# Nanobody substitutions against a DUF538 domain-containing protein

Target, a eukaryotic DUF538 domain-containing protein: MALIADELRAKAEVYYGDDICQQCTQLLLKEAGLPNGLLPLKDLIECGYVQETGYVWLKQKKRVDHVFQSLGRLVSYGTEITGYAEKGRIKKVKGIKTRELMVWVPVEEIALDEPATGKLICKSIAGITRTFPASAFHIPEKENQKKNFAAPKPVVLMEGAPQVVKNN

Starting nanobody, numbered sequentially along the chain: EVQLQESGGGLVQAGGSLRLSCAASGRTSRIYATGWFRQAPGKEREFVAEITGFFLTTYYADSVKGRFTISRDNAKNTVYLQMNSLKPEDTAVYYCAAKLLGDEDYTYWGQGTQVTVSS

Co-folded model of the target and the binder:
């Protein structure tokens, strides 16, 4: 059992309940540039994030087995999923397994191809590396989800503020 | 409910520096982004800088890029705006604002702090 130590919780942003945990998961995926359907989790109980290290955990009530139809791939998402999130990848993944031939093979890392080619690279513990189009993991957004990251024009900000281009 | 309080404004000569602070209190664990905006007399409020998300990504308006730096103190729920190489056109009331997790808009605003840059 992957226990979340009390010391780690003290350093983390922790959220409880499916609604907020699904929102956090979707925001993390979007910030990382990863497809929004990569983690089709259900009935989330708890999630956490340690900003300093990128460590993330997600707890769901039951294992979820999901078929990515366009790939014909069966993936198992355990009751506890952990990893280290950064832009473009999740490293040292635990709790996700993919079906290879006759066996379940743990996924170790999920990353966007570099330079950005629209492809996702999945590395398994057994040294198996697979490349997929990132679009295979995309779910069309519902109207509720369309409000996540848009910069709407609130009444407090003048007309120019929401239209100001952010520069990095 | 989140409350924001700016501090650190004042009068400074062109070329000088100031550091603004935005202290957050209340339900601060839900803050997803903190931004700085400014409004000069007779002008529209404009975006200055933002620190956002789980990776603390920073964004800047073109007019301040390279001169201003936004940062966050994890231990104090305080966001800073370090303003260097100040120009008279930077004169404005500076507001900090917060966007909560799941919101599309900045919904919490401070009362503002005056920055005046003399030539």
């Amino acid at each position: 059992m992957a226990l979340i130590a009390d010391e780690l919780r003290a350093k983390a942003e922790v959220y409880y309940g499916d609604d907020i945990c699904q929102q956090c998961t979707q925001l993390l995926l979007k910030e990382a540039g990863l497809p929004n359907g990569l983690l089709p989790l259900k009935d989330l109980i708890e999630c956490g994030y340690v900003q300093e290290t990128g460590y993330v955990w997600l707890k769901q009530k039951k294992r979820v087995d999901h078929v990515f139809q366009s790939l014909g791939r069966l993936v198992s998402y355990g009751t506890e999923i952990t990893g280290y999130a950064e832009k473009g990848r999740i490293k040292k993944v635990k709790g996700i397994k993919t079906r290879e031939l006759m066996v379940w093979v743990p996924v170790e890392e999920i990353a966007l191809d570099e330079p950005a080619t629209g492809k996702l690279i999945c590395k398994s513990i057994a040294g198996i590396t697979r490349t997929f189009p990132a679009s295979a993991f995309h779910i069309p957004e519902k109207e509720n989800q369309k409000k996540n990251f848009a910069a709407p024009k609130p009444v407090v900000l003048m007309e120019g503020a929401p239209q100001v281009v952010k520069n990095n | 409910e989140v409350q924001l309080q700016e501090s650190g404004g004042g009068l400074v000569q062109a070329g000088g520096s100031l550091r603004l602070s935005c202290a957050a209190s209340g339900r601060t664990s839900r803050i997803y982004a903190t931004g700085w905006f400014r409004q000069a007399p007779g002008k529209e409020r404009e975006f200055v800088a933002e620190i956002t998300g789980f990776f603390l990504t920073t964004y800047y308006a073109d007019s301040v890029k390279g001169r201003f730096t936004i940062s966050r103190d994890n231990a104090k729920n305080t966001v800073y705006l370090q303003m260097n190489s100040l120009k008279p056109e930077d004169t404005a009331v500076y507001y900090c604002a917060a966007k909560l997790l799941g919101d599309e808009d900045y919904t919490y605003w401070g009362q503002g702090t005056q920055v005046t840059v003399s030539s």

Every structure and binding outcome here comes from computation, not experiment.

## Round 1: Y32W and F54L

In the binder, CDR1's Y32 touches target L27 and hydrogen-bonds to E31. CDR2's F54 lies against target C24, L27, L28, E31 and Y49, with backbone hydrogen bonds to the last two. Predicted engagement of the target wanes sharply, so the starting sequence remains the working design. The variant cannot be placed reliably, and neither substitution can be blamed individually.

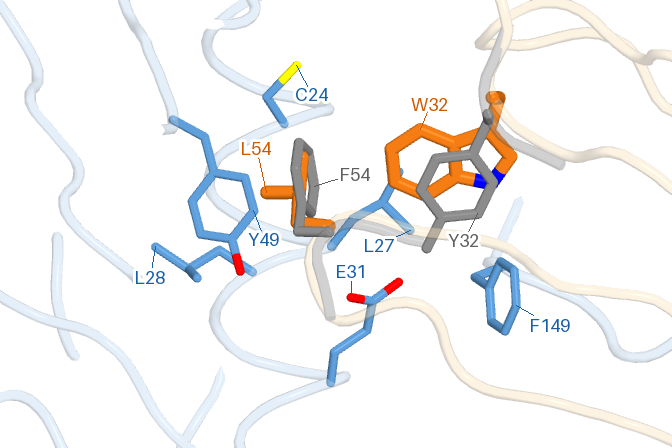
F54L and Y32W near target C24, L27, L28, E31 and Y49, with old side chains gray, new ones orange and target residues blue. In every panel, a dashed line is a polar contact in that particular model; a bond that most other predictions lack is treated as absent in the text.

## Round 2: Y59F and G102H

Binder Y59 (CDR2) grazes target N168, while G102 (CDR3) brushes Q23 and L27. Predicted affinity is reduced, and both are dropped. F59 has no lasting contact, while H102 meets target I20 and hydrogen-bonds to Q23. The binder shifts and its L101 leaves target L27, which may outweigh the new bond.

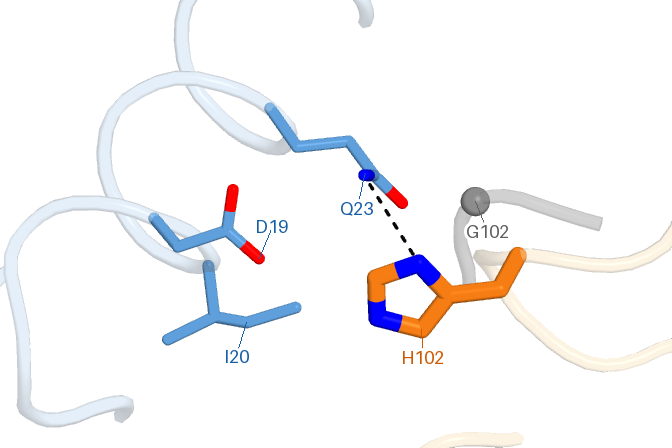
G102H beside target D19, I20 and Q23.

## Round 3: L56G

Binder L56, in CDR2, rests on target Q51. Relative to the working design, modelled affinity decreases, so leucine stays. G56 makes no stable contact, although the repositioned binder's L101 reaches target Y15. Glycine probably gives up packing without enough in return.

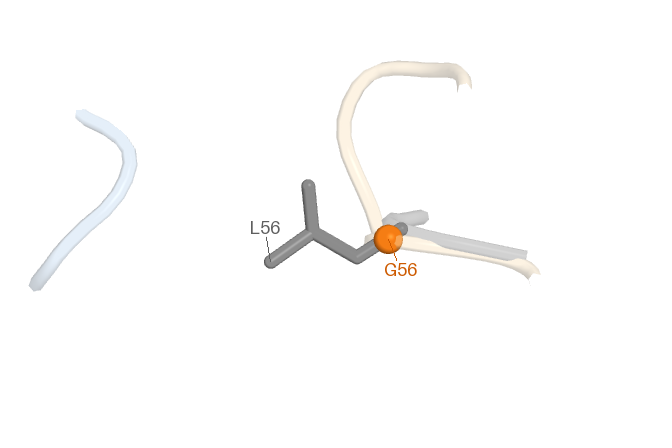
L56G, with the old binder superposed on the new pose.

## Round 4: L101F

CDR3's L101 sits against the target's helical I20, C24 and L27. Computed engagement falls steeply, and the substitution is discarded. F101 touches the same residues, but the binder moves: its R72 gains a salt bridge to target E13, while F54 loses packing on target E31 and F55 its backbone bond there. The bulky ring may lever CDR2 out of position.

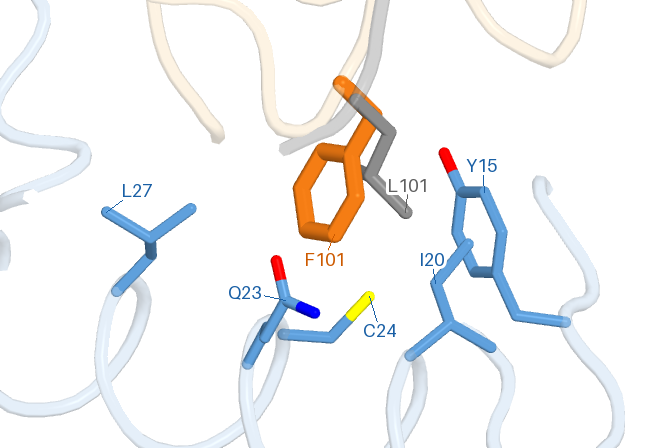
L101F among target Y15, I20, Q23, C24 and L27.

## Round 5: L101I

The same leucine, on target I20, C24 and L27, becomes its isomer. Predicted affinity improves, and I101 enters the working design. In an adjusted pose, it keeps target I20 and C24 and exchanges L27 for Y15. Branching closer to the backbone plausibly fits this hydrophobic patch better without adding bulk.

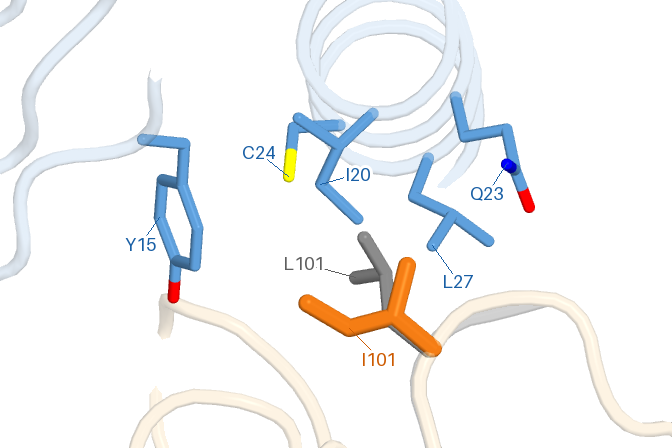
L101I near target Y15, I20, Q23, C24 and L27, with the old binder superposed on the new pose.

## Round 6: F54V

Binder F54 bridges the target's helical C24, L27, L28 and E31 and the strand residue Y49. Against the working design, expected affinity decreases greatly, so phenylalanine stays. No dependable pose emerges. Valine is probably too short to fill the space between helix and strand.

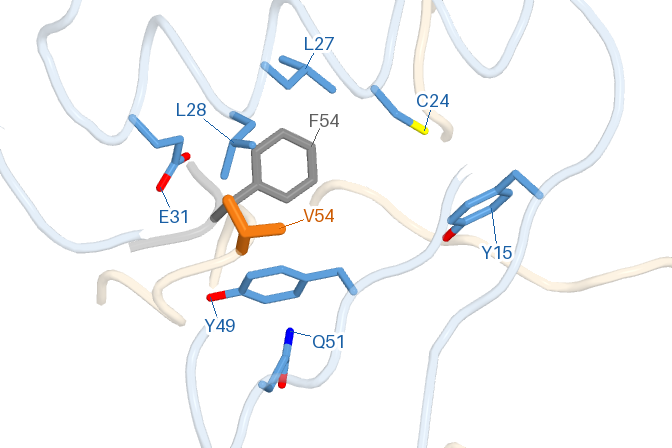
F54V with target C24, L27, L28, E31 and Y49.

## Round 7: F55L

CDR2's F55 contacts target L28, E31, A32, A85, E86 and K87, and its backbone bonds to E31. Modelled engagement weakens, and F55 is retained. Leucine preserves all these contacts, and binder T52 and R72 gain hydrogen bonds to target E31 and Q51, respectively. However, the shift takes binder I101 off target I20. A flat ring may fill this site more completely.

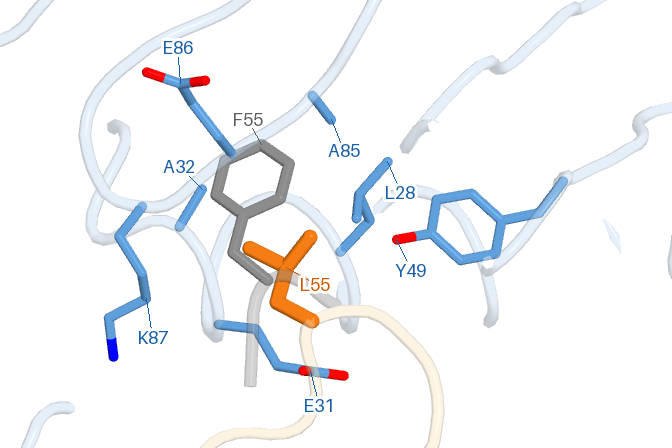
F55L among target L28, E31, A32, A85, E86 and K87.

## Round 8: G53R and F54I

CDR2's G53 only skims target E31, while F54 spans C24, L27, L28, E31 and Y49. Computed affinity is reduced, and neither is kept. R53 forms a salt bridge with target E13 and hydrogen bonds to Y15 and E31. I54 holds most of the old contacts but misses target C24. The binder also loses the bond from Y32 to target E31 and a salt bridge from K76 to target E13. These losses may outweigh the gains, though the substitutions cannot be separated.

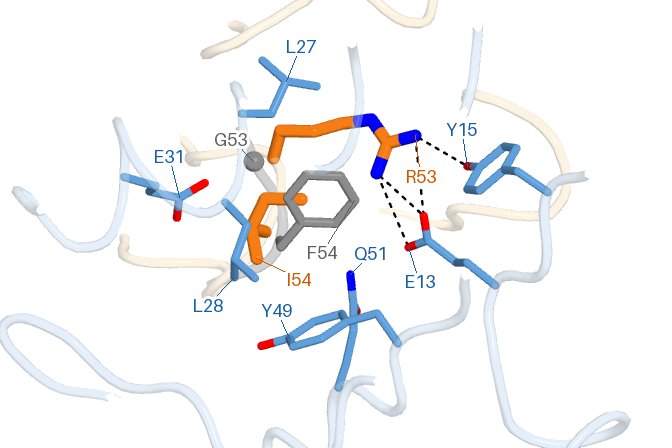
G53R and F54I with target E13, Y15, L27, L28, E31 and Y49.

## Round 9: G53K and D105E

Binder G53 has just its faint contact with target E31, and CDR3's D105 has no consistent partner. Compared with the working design, predicted affinity increases, and both carry forward. K53 hydrogen-bonds to target Y15 and pairs with E13, which binder K76 releases. Binder T52 and N74 gain hydrogen bonds to target E31 and Q51, respectively, and framework F37 meets target P154. With E105 still unengaged, charge pairing by K53 is the likelier cause, but it is not tested alone.

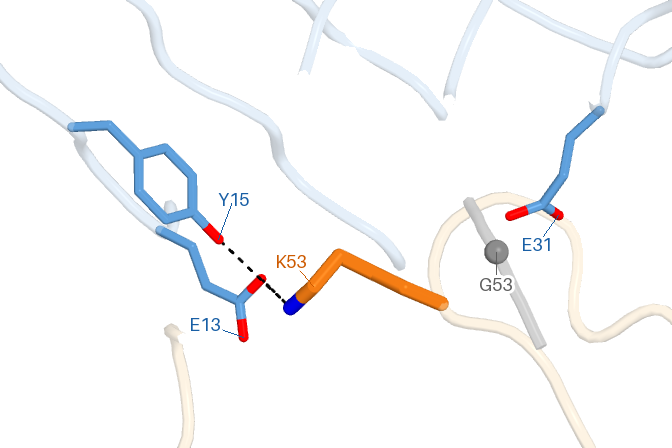
G53K near target E13, Y15 and E31, with the old binder superposed on the new pose.

## Round 10: F54W and I101Y

Binder F54 lies between the target's helix and Y49, while I101 now covers Y15, Q23, C24 and L27. Predicted engagement drops markedly, and both are set aside. W54 gains target Y15 but loses L28, and Y101 retains only L27. CDR1 loses contacts with target Y15 and I20 and its bond to E31. Two enlarged side chains probably crowd the helix, consistent with L101F.

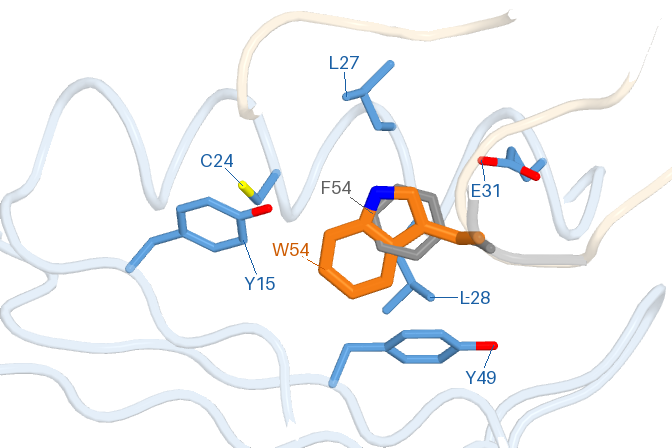
F54W with target Y15, C24, L27, L28, E31 and Y49.

## Round 11: G102T

Binder G102 lightly touches target Q23 and L27. Modelled affinity is essentially unchanged, and the working design keeps glycine. T102 settles against target Q23 while binder F37 leaves target P154, perhaps an even trade.

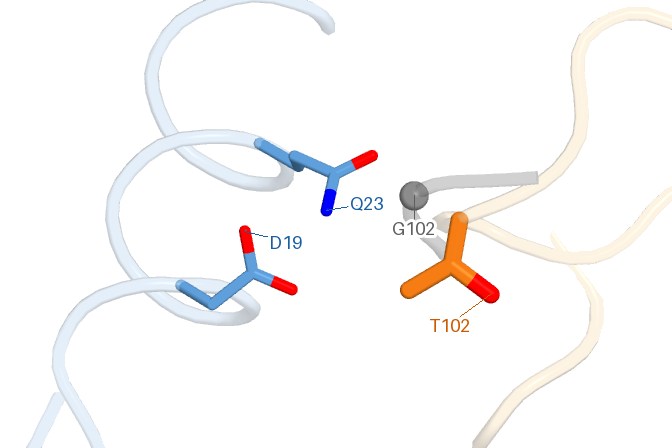
G102T beside target D19 and Q23.

## Round 12: T52L and L56G

In CDR2, T52 hydrogen-bonds to target E31, and L56 leans on Q51. With the working design as reference, computed affinity increases, and both are adopted. L52 packs against target E31, to which the backbones of binder G56 and T57 now bond. Binder K53 and F54 gain backbone bonds to target Q51, while Y32 releases target E31 and R30 leaves target I20. Glycine's flexibility may let the loop wrap around E31. L56G alone scored worse in round 3, so any benefit seems to depend on L52 or the substitutions adopted since.

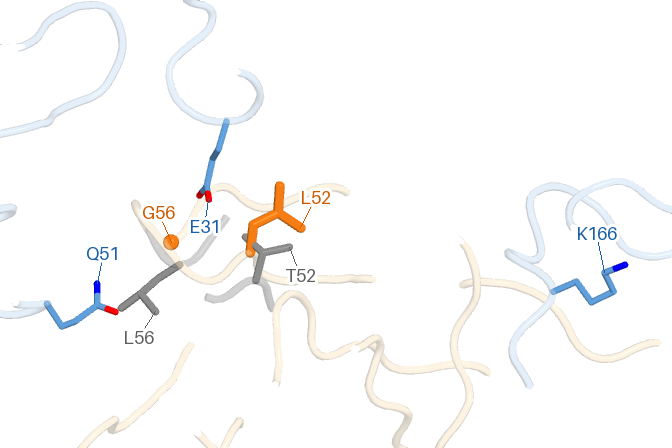
T52L and L56G near target E31, Q51 and K166.

## Round 13: I101L and T107Y

Binder I101 now contacts target Y15, I20, Q23, C24 and L27, while CDR3's T107 has no regular contact. Expected engagement wanes, and both are dropped. L101 misses target Q23, and Y107 merely grazes P152 through V155. The result agrees with round 5's preference for isoleucine, although tyrosine may contribute.

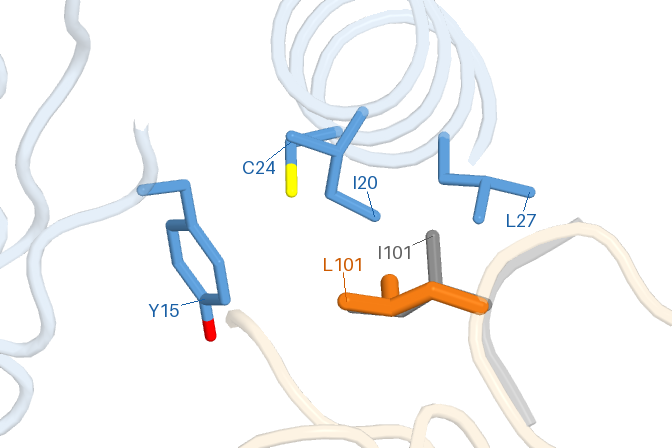
I101L near target Y15, I20, C24 and L27, with the old binder superposed on the new pose.

## Round 14: S29N and I101L

CDR1's S29 touches target E13 and bonds through its backbone to Y15, while I101 covers the patch from Y15 to L27. Predicted affinity is reduced, leaving the working design as it is. N29 reproduces serine's contacts, and L101 again lacks target Q23. Leucine, shared with the previous round, is the more probable cause.

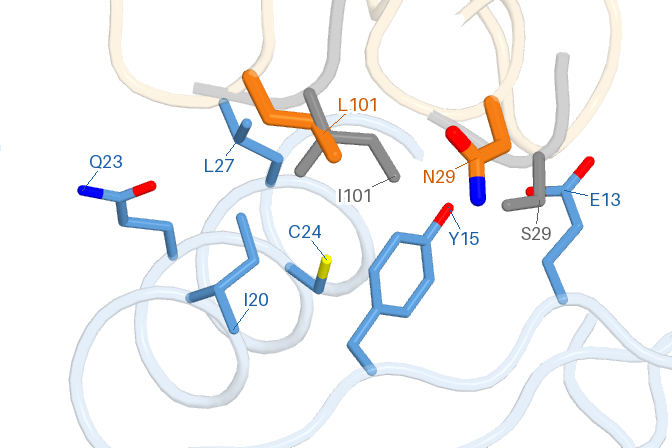
S29N and I101L with target E13, Y15, I20, Q23, C24 and L27.

## Round 15: F54W and Y106R

Binder F54 now packs against target L27, L28 and Y49, with backbone bonds to E31, Y49 and Q51. CDR3's Y106 has no persistent contact. Measured against the working design in the model, predicted affinity decreases, and neither is kept. W54 adds packing on target C24 and E31, and R106 finds no partner. Binder G102 gains a backbone bond to target Q23, but I101 loses target I20 and L27. The larger ring may displace CDR3, though an effect of arginine cannot be excluded.

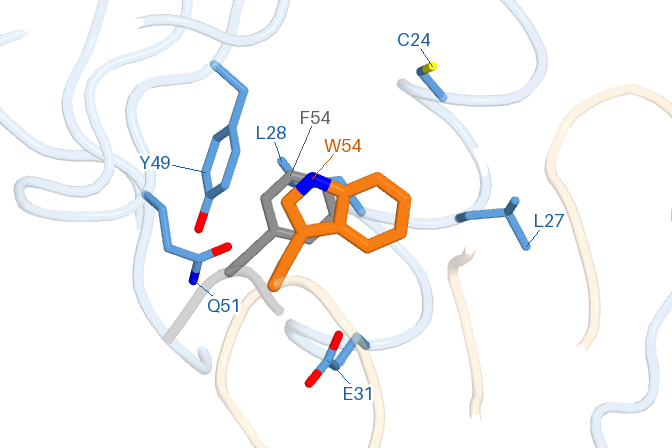
F54W among target C24, L27, L28, E31, Y49 and Q51.

## The resulting design

The best design is that of round 12, carrying T52L, G53K, L56G, I101 in place of L101, and D105E. Its interface is modelled with confidence, and its predicted binding is far better than that of the starting nanobody.

Final sequence: EVQLQESGGGLVQAGGSLRLSCAASGRTSRIYATGWFRQAPGKEREFVAEILKFFGTTYYADSVKGRFTISRDNAKNTVYLQMNSLKPEDTAVYYCAAKLIGDEEYTYWGQGTQVTVSS

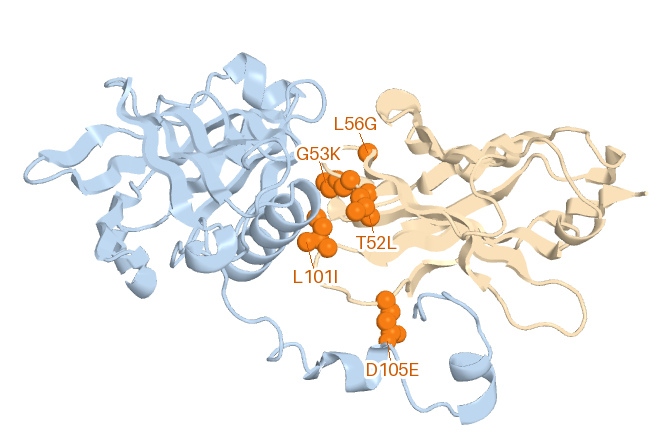
The final complex, with the target pale blue, the binder pale orange and side chains that differ from the start as orange spheres.

## What this target wants from a binder

The predictions favor hydrophobic side chains sized to fit the target's helical surface. Binder F54 sits on target L27, L28 and Y49, and F55 extends from L28 and A32 to A85, E86 and K87. Phenylalanine is preferred at both. At binder position 101, isoleucine best suits target Y15, I20, Q23, C24 and L27.

Around this core, the models favor a positive side chain at binder position 53, lysine in the best design, facing target E13. They also favor L52 together with G56, in a CDR2 whose backbone bonds to target E31, Y49 and Q51.

The computed results argue against smaller aliphatic residues or tryptophan at binder position 54, leucine at 55, aromatic rings or leucine at 101, and G56 on its own in the starting loop. Added contacts at binder positions 102 and 107 bring no predicted gain in the variants tried.